Nanobody mutants against a putative Se/S carrier protein-like domain

The target was a putative Se/S carrier protein-like domain-containing protein from Bacillota.

Target sequence: MHIHMSIILVLSSVTYALKSQELLKKNNIYASLTRSPAVKAVKGCGYGLLIPASQEMRAIQILQNAGVNIIGIIS

Starting nanobody, numbered sequentially along the chain: QGQLVESGGGLVQPGGSLRLSCADAGSISSKYPMAWYRQAPGKERELVARITSDGSTSYADFVKGRFTISRDNAKSTLYLQMNSLKPEDTAMYYCARFDYSSSGLTIYWGQGTRVTVSA

Every structure and binding outcome here came from computation, and none from experiment.

The first mutant combined R50H in CDR2 with G104Q and L105V in CDR3, and came out far behind the starting nanobody in the prediction. Originally, R50 formed a salt bridge with target E56 and a hydrogen bond with target S75, G104 grazed target N69 and I70, and L105 rested against that same I70. The mutant could not be placed reliably on the target, so its own contacts were unknown. The starting nanobody remained the working design.

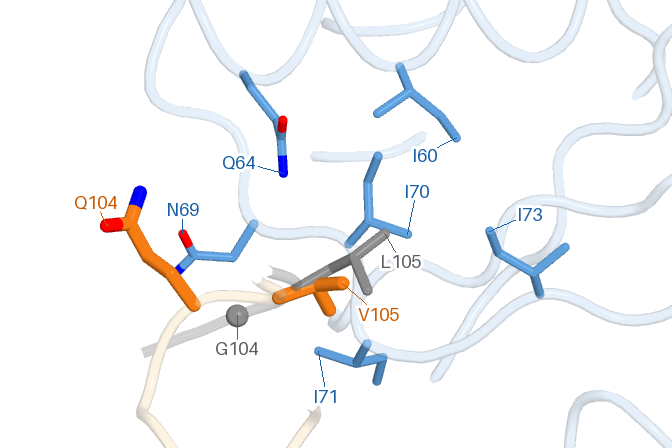
L105V and G104Q are overlaid on the earlier pose near target Q64, N69 and I70, with old side chains gray, new ones orange and target residues blue. Here and below, any dashes link polar atoms that lie close in one sampled model; the text follows the consensus of the predictions, so the two can differ.

With F98T, S103T and G104S, all in CDR3, the nanobody was expected to be a much weaker binder. F98 had lain against target I73, while S103 and G104 only skirted the target loop at N69. No dependable complex emerged. Losing the aromatic ring or the flexible glycine may have mattered, but the effects could not be separated.

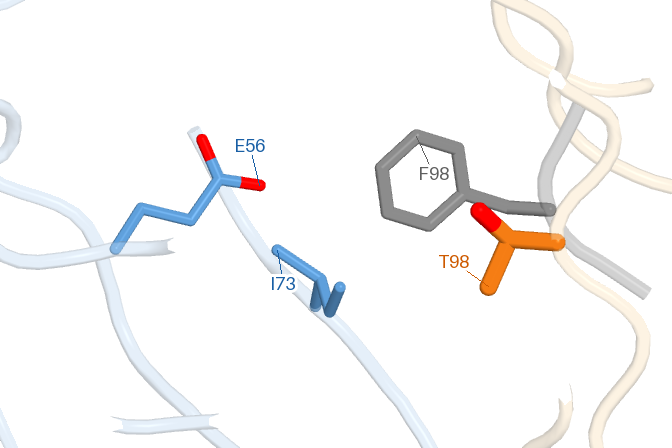
F98T is shown with target E56 and I73.

L105T alone fell far behind the working design in the prediction. The leucine side chain had packed against target I70, and its backbone had hydrogen-bonded to target Q64 and the backbone of I70. Threonine offers the same backbone groups, yet the mutant had no convincing binding mode. Its shorter, polar, beta-branched side chain probably either covered the hydrophobic surface poorly or disturbed the loop shape behind those bonds.

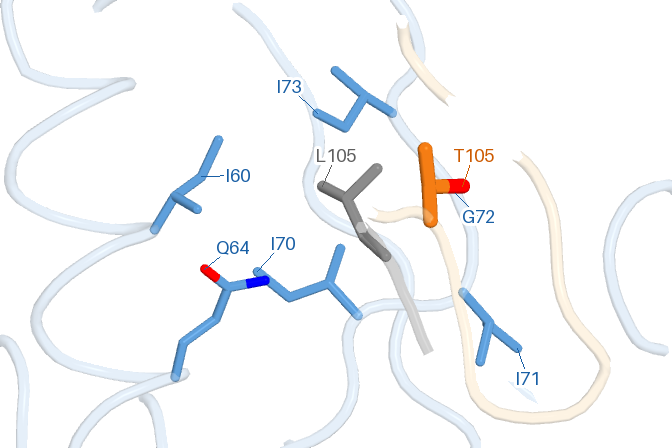
L105T is overlaid on the earlier pose beside target I60, Q64 and I70.

Pairing R50Q with G104I gave a much weaker predicted binder. Glutamine can form hydrogen bonds but lacks the charge that paired R50 with target E56, and isoleucine added bulk where glycine had sat close to target N69 and I70. Either could have been costly, and there was no trustworthy structure to decide between them.

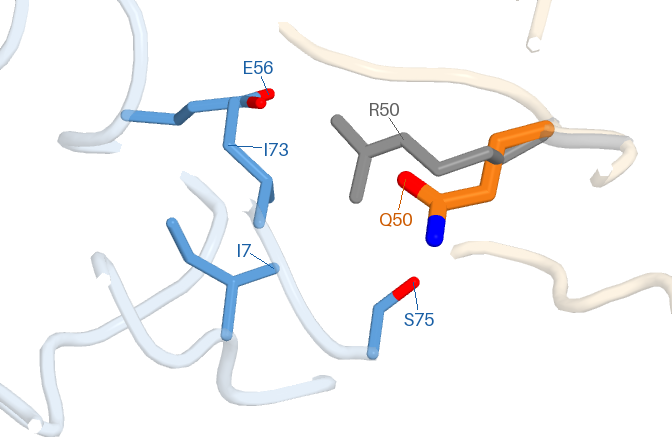
R50Q is overlaid on the earlier pose near target E56 and S75.

The CDR3 mutant carrying Y100L and L105Q came out far behind in the prediction. Y100 had covered target I71 and G72 and hydrogen-bonded to the backbone of target I73. Leucine removed its ring and hydroxyl, while glutamine made position 105 polar. The mutant's placement was uncertain, but the result fitted the preference for a hydrophobic residue at 105 suggested by L105T.

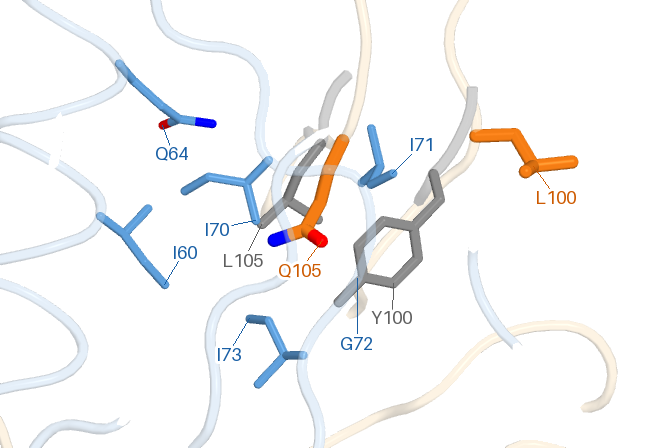
Y100L and L105Q are overlaid on the earlier pose with target Q64 and I70 through I73.

Y59R, in CDR2, left predicted binding essentially unchanged. Tyrosine had only brushed target M5, whereas arginine lay against target M1 and I3. Chain ends are often mobile, which may be why extra contact with the target's N-terminus brought no clear benefit. The mutation was not kept.

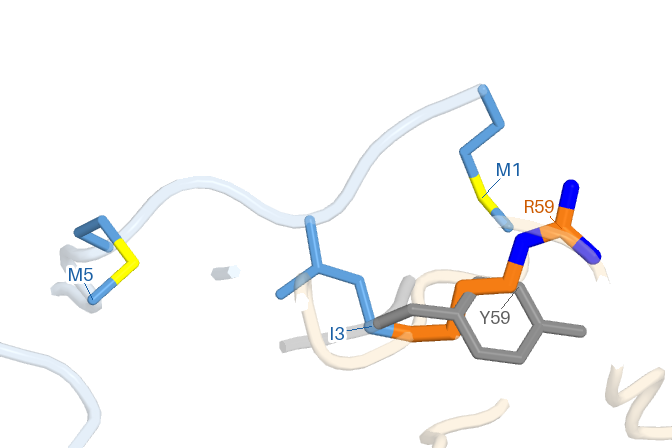
Y59R is shown with target M1, I3 and M5.

A mutant with R50M, S58M and Y100Q was expected to bind far more weakly. Methionine at 50 could not supply the salt bridge to target E56, and glutamine at 100 offered no flat ring for target I71 and G72. S58, in CDR2, had made only glancing contact with target S75. Without a reliable model of the complex, the effect of enlarging it stayed unknown.

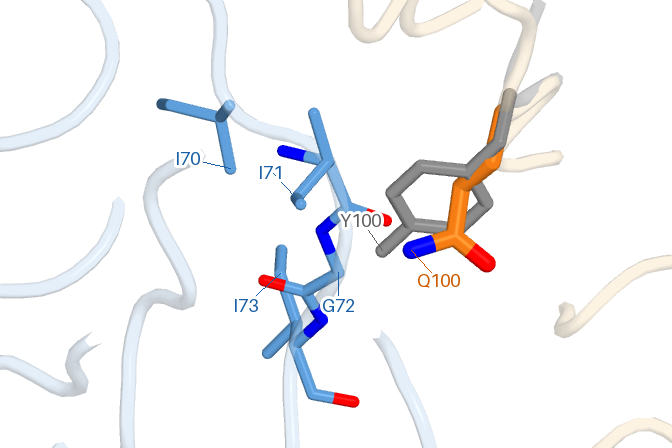
Y100Q is overlaid on the earlier pose along target I70 through I73.

Together, R50H, Y59H and Y100G put the nanobody far behind in the prediction. Histidine is shorter than arginine and mostly neutral, so at 50 it was probably a poor partner for target E56. Glycine removed the whole side chain that had covered the target strand at I71 and G72, while Y59 had little contact to lose. The new contacts could not be established.

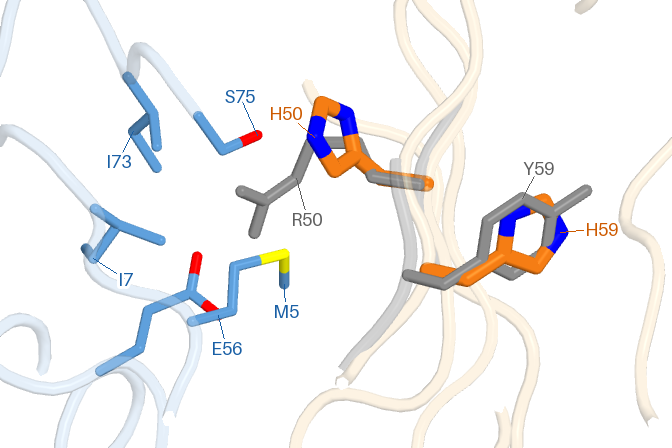
R50H and Y59H are overlaid on the earlier pose near target M5, E56 and S75.

S58F with S103P came out far ahead in the prediction and became the working design. Where S58 had scarcely reached target S75, phenylalanine packed against target H4, I7 and S75. P103 stayed at the margin, lightly touching target N69 and I71, and binder I107 lost its contact with target I60. The new aromatic packing seemed the likelier source of the gain, although proline might also have helped by stiffening CDR3.

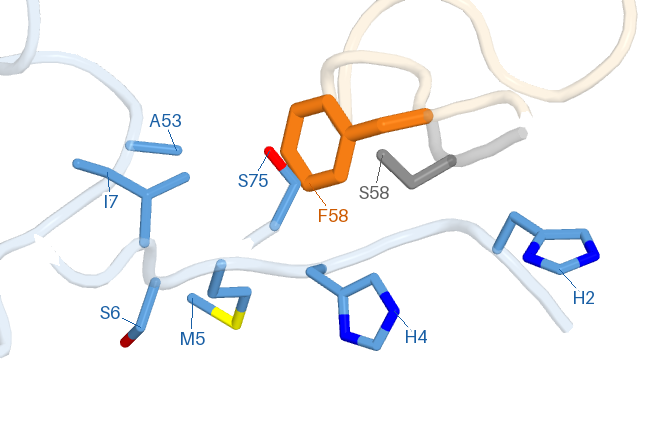
S58F is shown among target H4, I7, A53 and S75.

Changing those positions again, with F58Y and P103I, produced a much weaker expected binder than the new working design. No well-defined complex was found. The added hydroxyl may have fitted poorly where F58 met target H4, I7 and S75, or isoleucine may have reshaped CDR3, but neither mutation was tested alone.

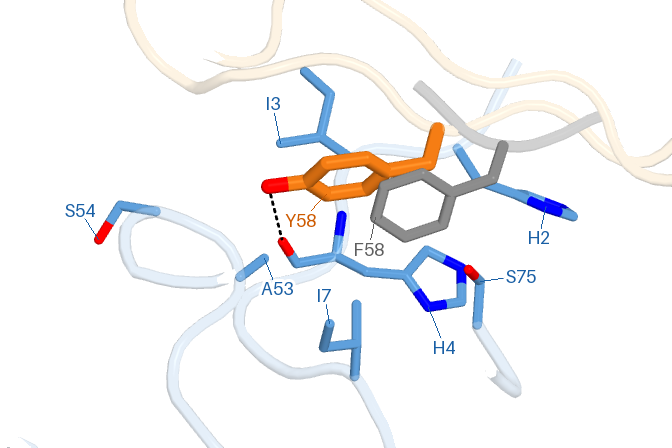
F58Y is shown near target H4, I7, A53 and S75.

On its own, F58R came out behind in the prediction. Arginine kept contact with target S75 and hydrogen-bonded to its backbone, and binder I107 regained target I60, but the packing against target H4 and I7 was gone. This suggested that a nonpolar ring at 58 was worth more than an added hydrogen bond, and F58 stayed.

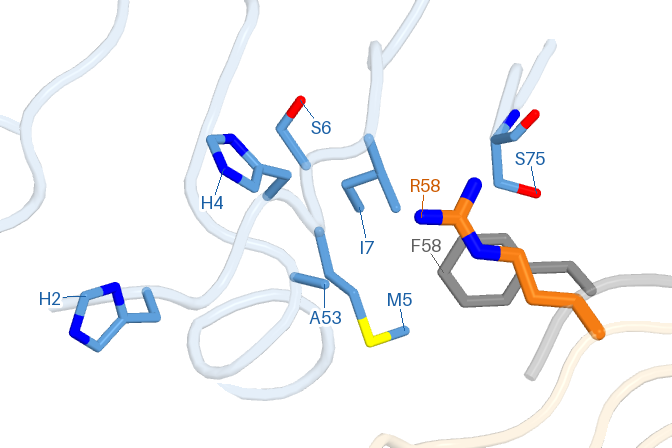
F58R is shown with target H4, I7 and S75.

The CDR3 mutation I107V was expected to weaken binding greatly. Isoleucine had leaned on M57 in the target helix, and valine, one carbon shorter, left the nanobody without a credible placement. Shorter reach or altered support for CDR3 was possible, but that contact alone did not readily explain so large a loss.

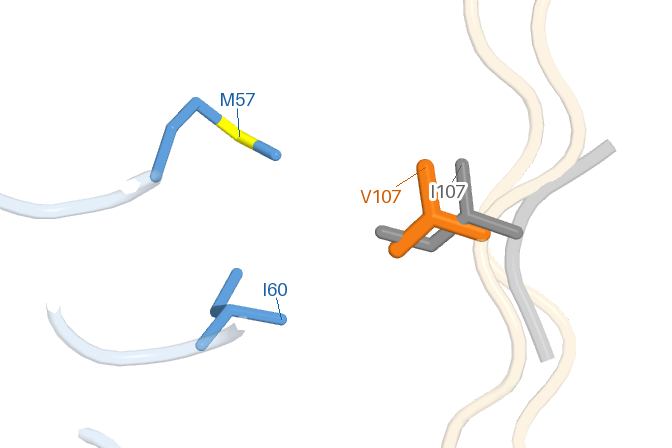
I107V is shown beside target M57 and I60.

F98Y moved ahead in the prediction and joined S58F and S103P in the working design. Tyrosine packed against target I73 as phenylalanine had, with no new hydrogen bond to the target, so the contacts did not explain the gain. Binder I107 even lost its packing against target M57, which argued against blaming the I107V result on that contact alone.

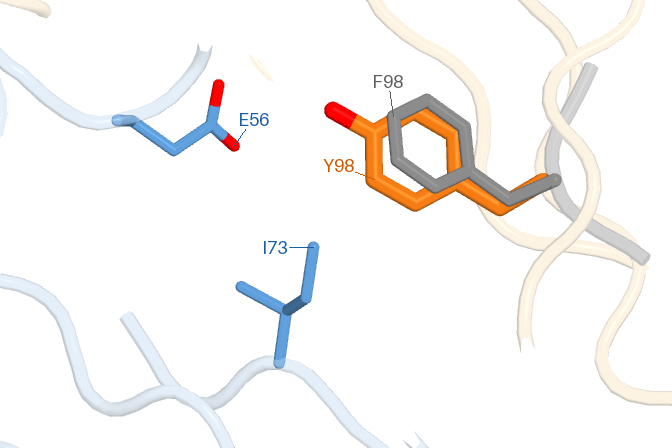
F98Y is shown with target E56 and I73.

The combination of R50Y, Y59W and P103D trailed the working design by a wide margin in the prediction. It removed the positive partner of target E56, enlarged a residue that had hardly met target M5, and introduced an acid near target N69 and I71. Its binding mode was unresolved. The lost salt bridge was a plausible cause, though the other mutations could have contributed.

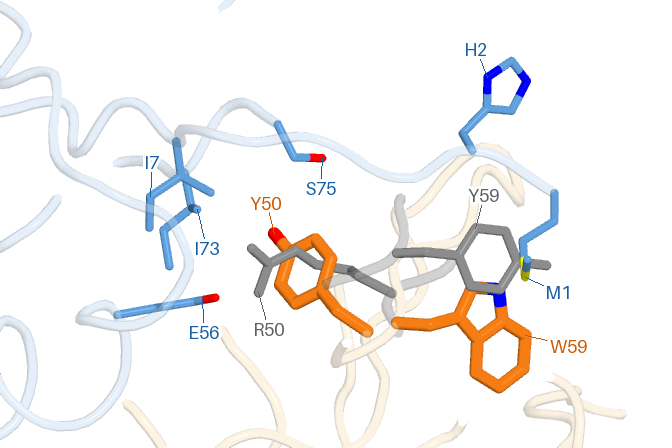
R50Y and Y59W are shown near target M1, H2, E56 and S75.

Y98L, Y100F and P103G together gave a stronger expected binder, and all three entered the working design. F100 gave up the hydrogen bond to the backbone of target I73 but extended its packing across target I70, I71, G72 and I73. L98 now only grazed I73, G103 remained peripheral, and binder I107 returned to target M57. Broader nonpolar coverage by F100 may have outweighed the losses, although no mutant isolated it.

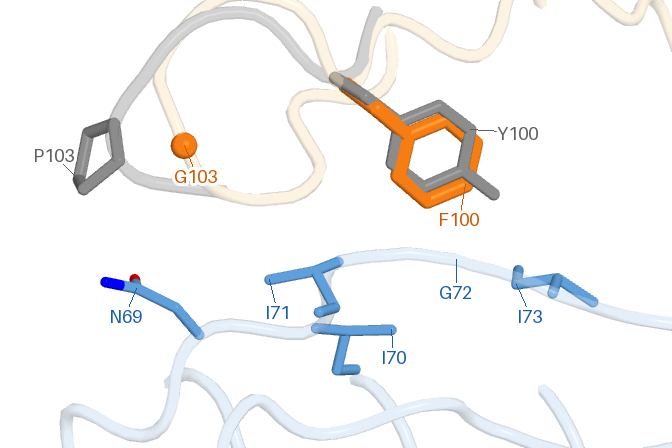
Y100F and P103G are shown along target N69 through I73.

With R50K, Y59I and I107F, the nanobody came out behind in the prediction, and the working design stood. Lysine kept the hydrogen bond to target S75 but lost the salt bridge to target E56 despite its positive charge. I59 made no persistent contact. F107 reached target I60 as well as M57, and binder L47 came against target E56. The added packing apparently failed to offset the costs, of which the missing salt bridge was the most evident.

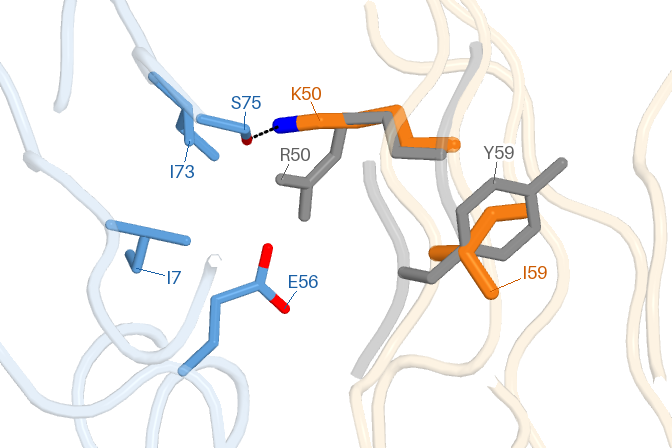
R50K and Y59I are shown with target I7, E56 and S75.

The best design overall carried S58F, F98L, Y100F and S103G relative to the start. It had a confidently modelled interface and was expected to be a much stronger binder than the starting nanobody.

Final sequence: QGQLVESGGGLVQPGGSLRLSCADAGSISSKYPMAWYRQAPGKERELVARITSDGSTFYADFVKGRFTISRDNAKSTLYLQMNSLKPEDTAMYYCARLDFSSGGLTIYWGQGTRVTVSA

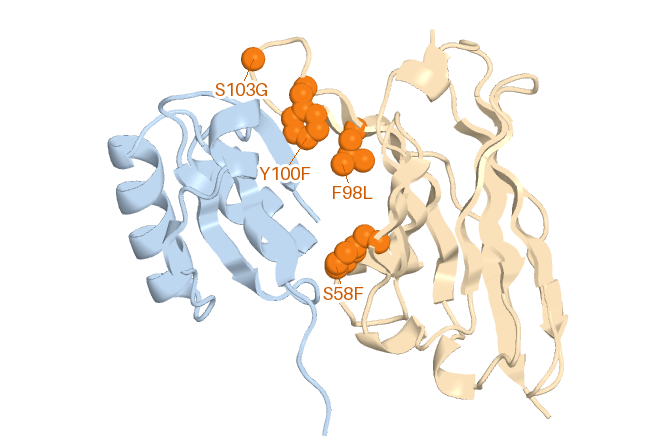
The whole final complex is shown with the target pale blue, the binder pale orange and the side chains that differ from the start as orange spheres.

For this target, the predictions favored broad hydrophobic packing alongside a few well-placed charges. Binder position 58 suited phenylalanine, which in the final complex met target M5, I7, A53 and S75. Position 100 suited an aromatic ring along target I70 through I73, with no need for a hydroxyl. Leucine at 105 covered target I60 and I70 while its backbone bonded to target Q64 and I70, and isoleucine at 107 met target M57. Arginine at 50 linked target E56 and S75, and every mutant replacing it fell behind, although always with other mutations present. The framework supplied contacts that were never varied: binder Y37 with target E56 and M57, binder W109 with target M57, binder D61 with target M5, and a salt bridge from binder E44 to target R58.

The predictions disfavored threonine at 105, valine at 107 and arginine at 58, each tested alone, and less directly the loss of arginine at 50 or of the ring at 100. They allowed more freedom at 98, where phenylalanine, tyrosine and leucine all appeared in working designs, and at 103, which accommodated serine, proline and glycine. Extra contact between binder position 59 and the target's N-terminus brought no predicted advantage.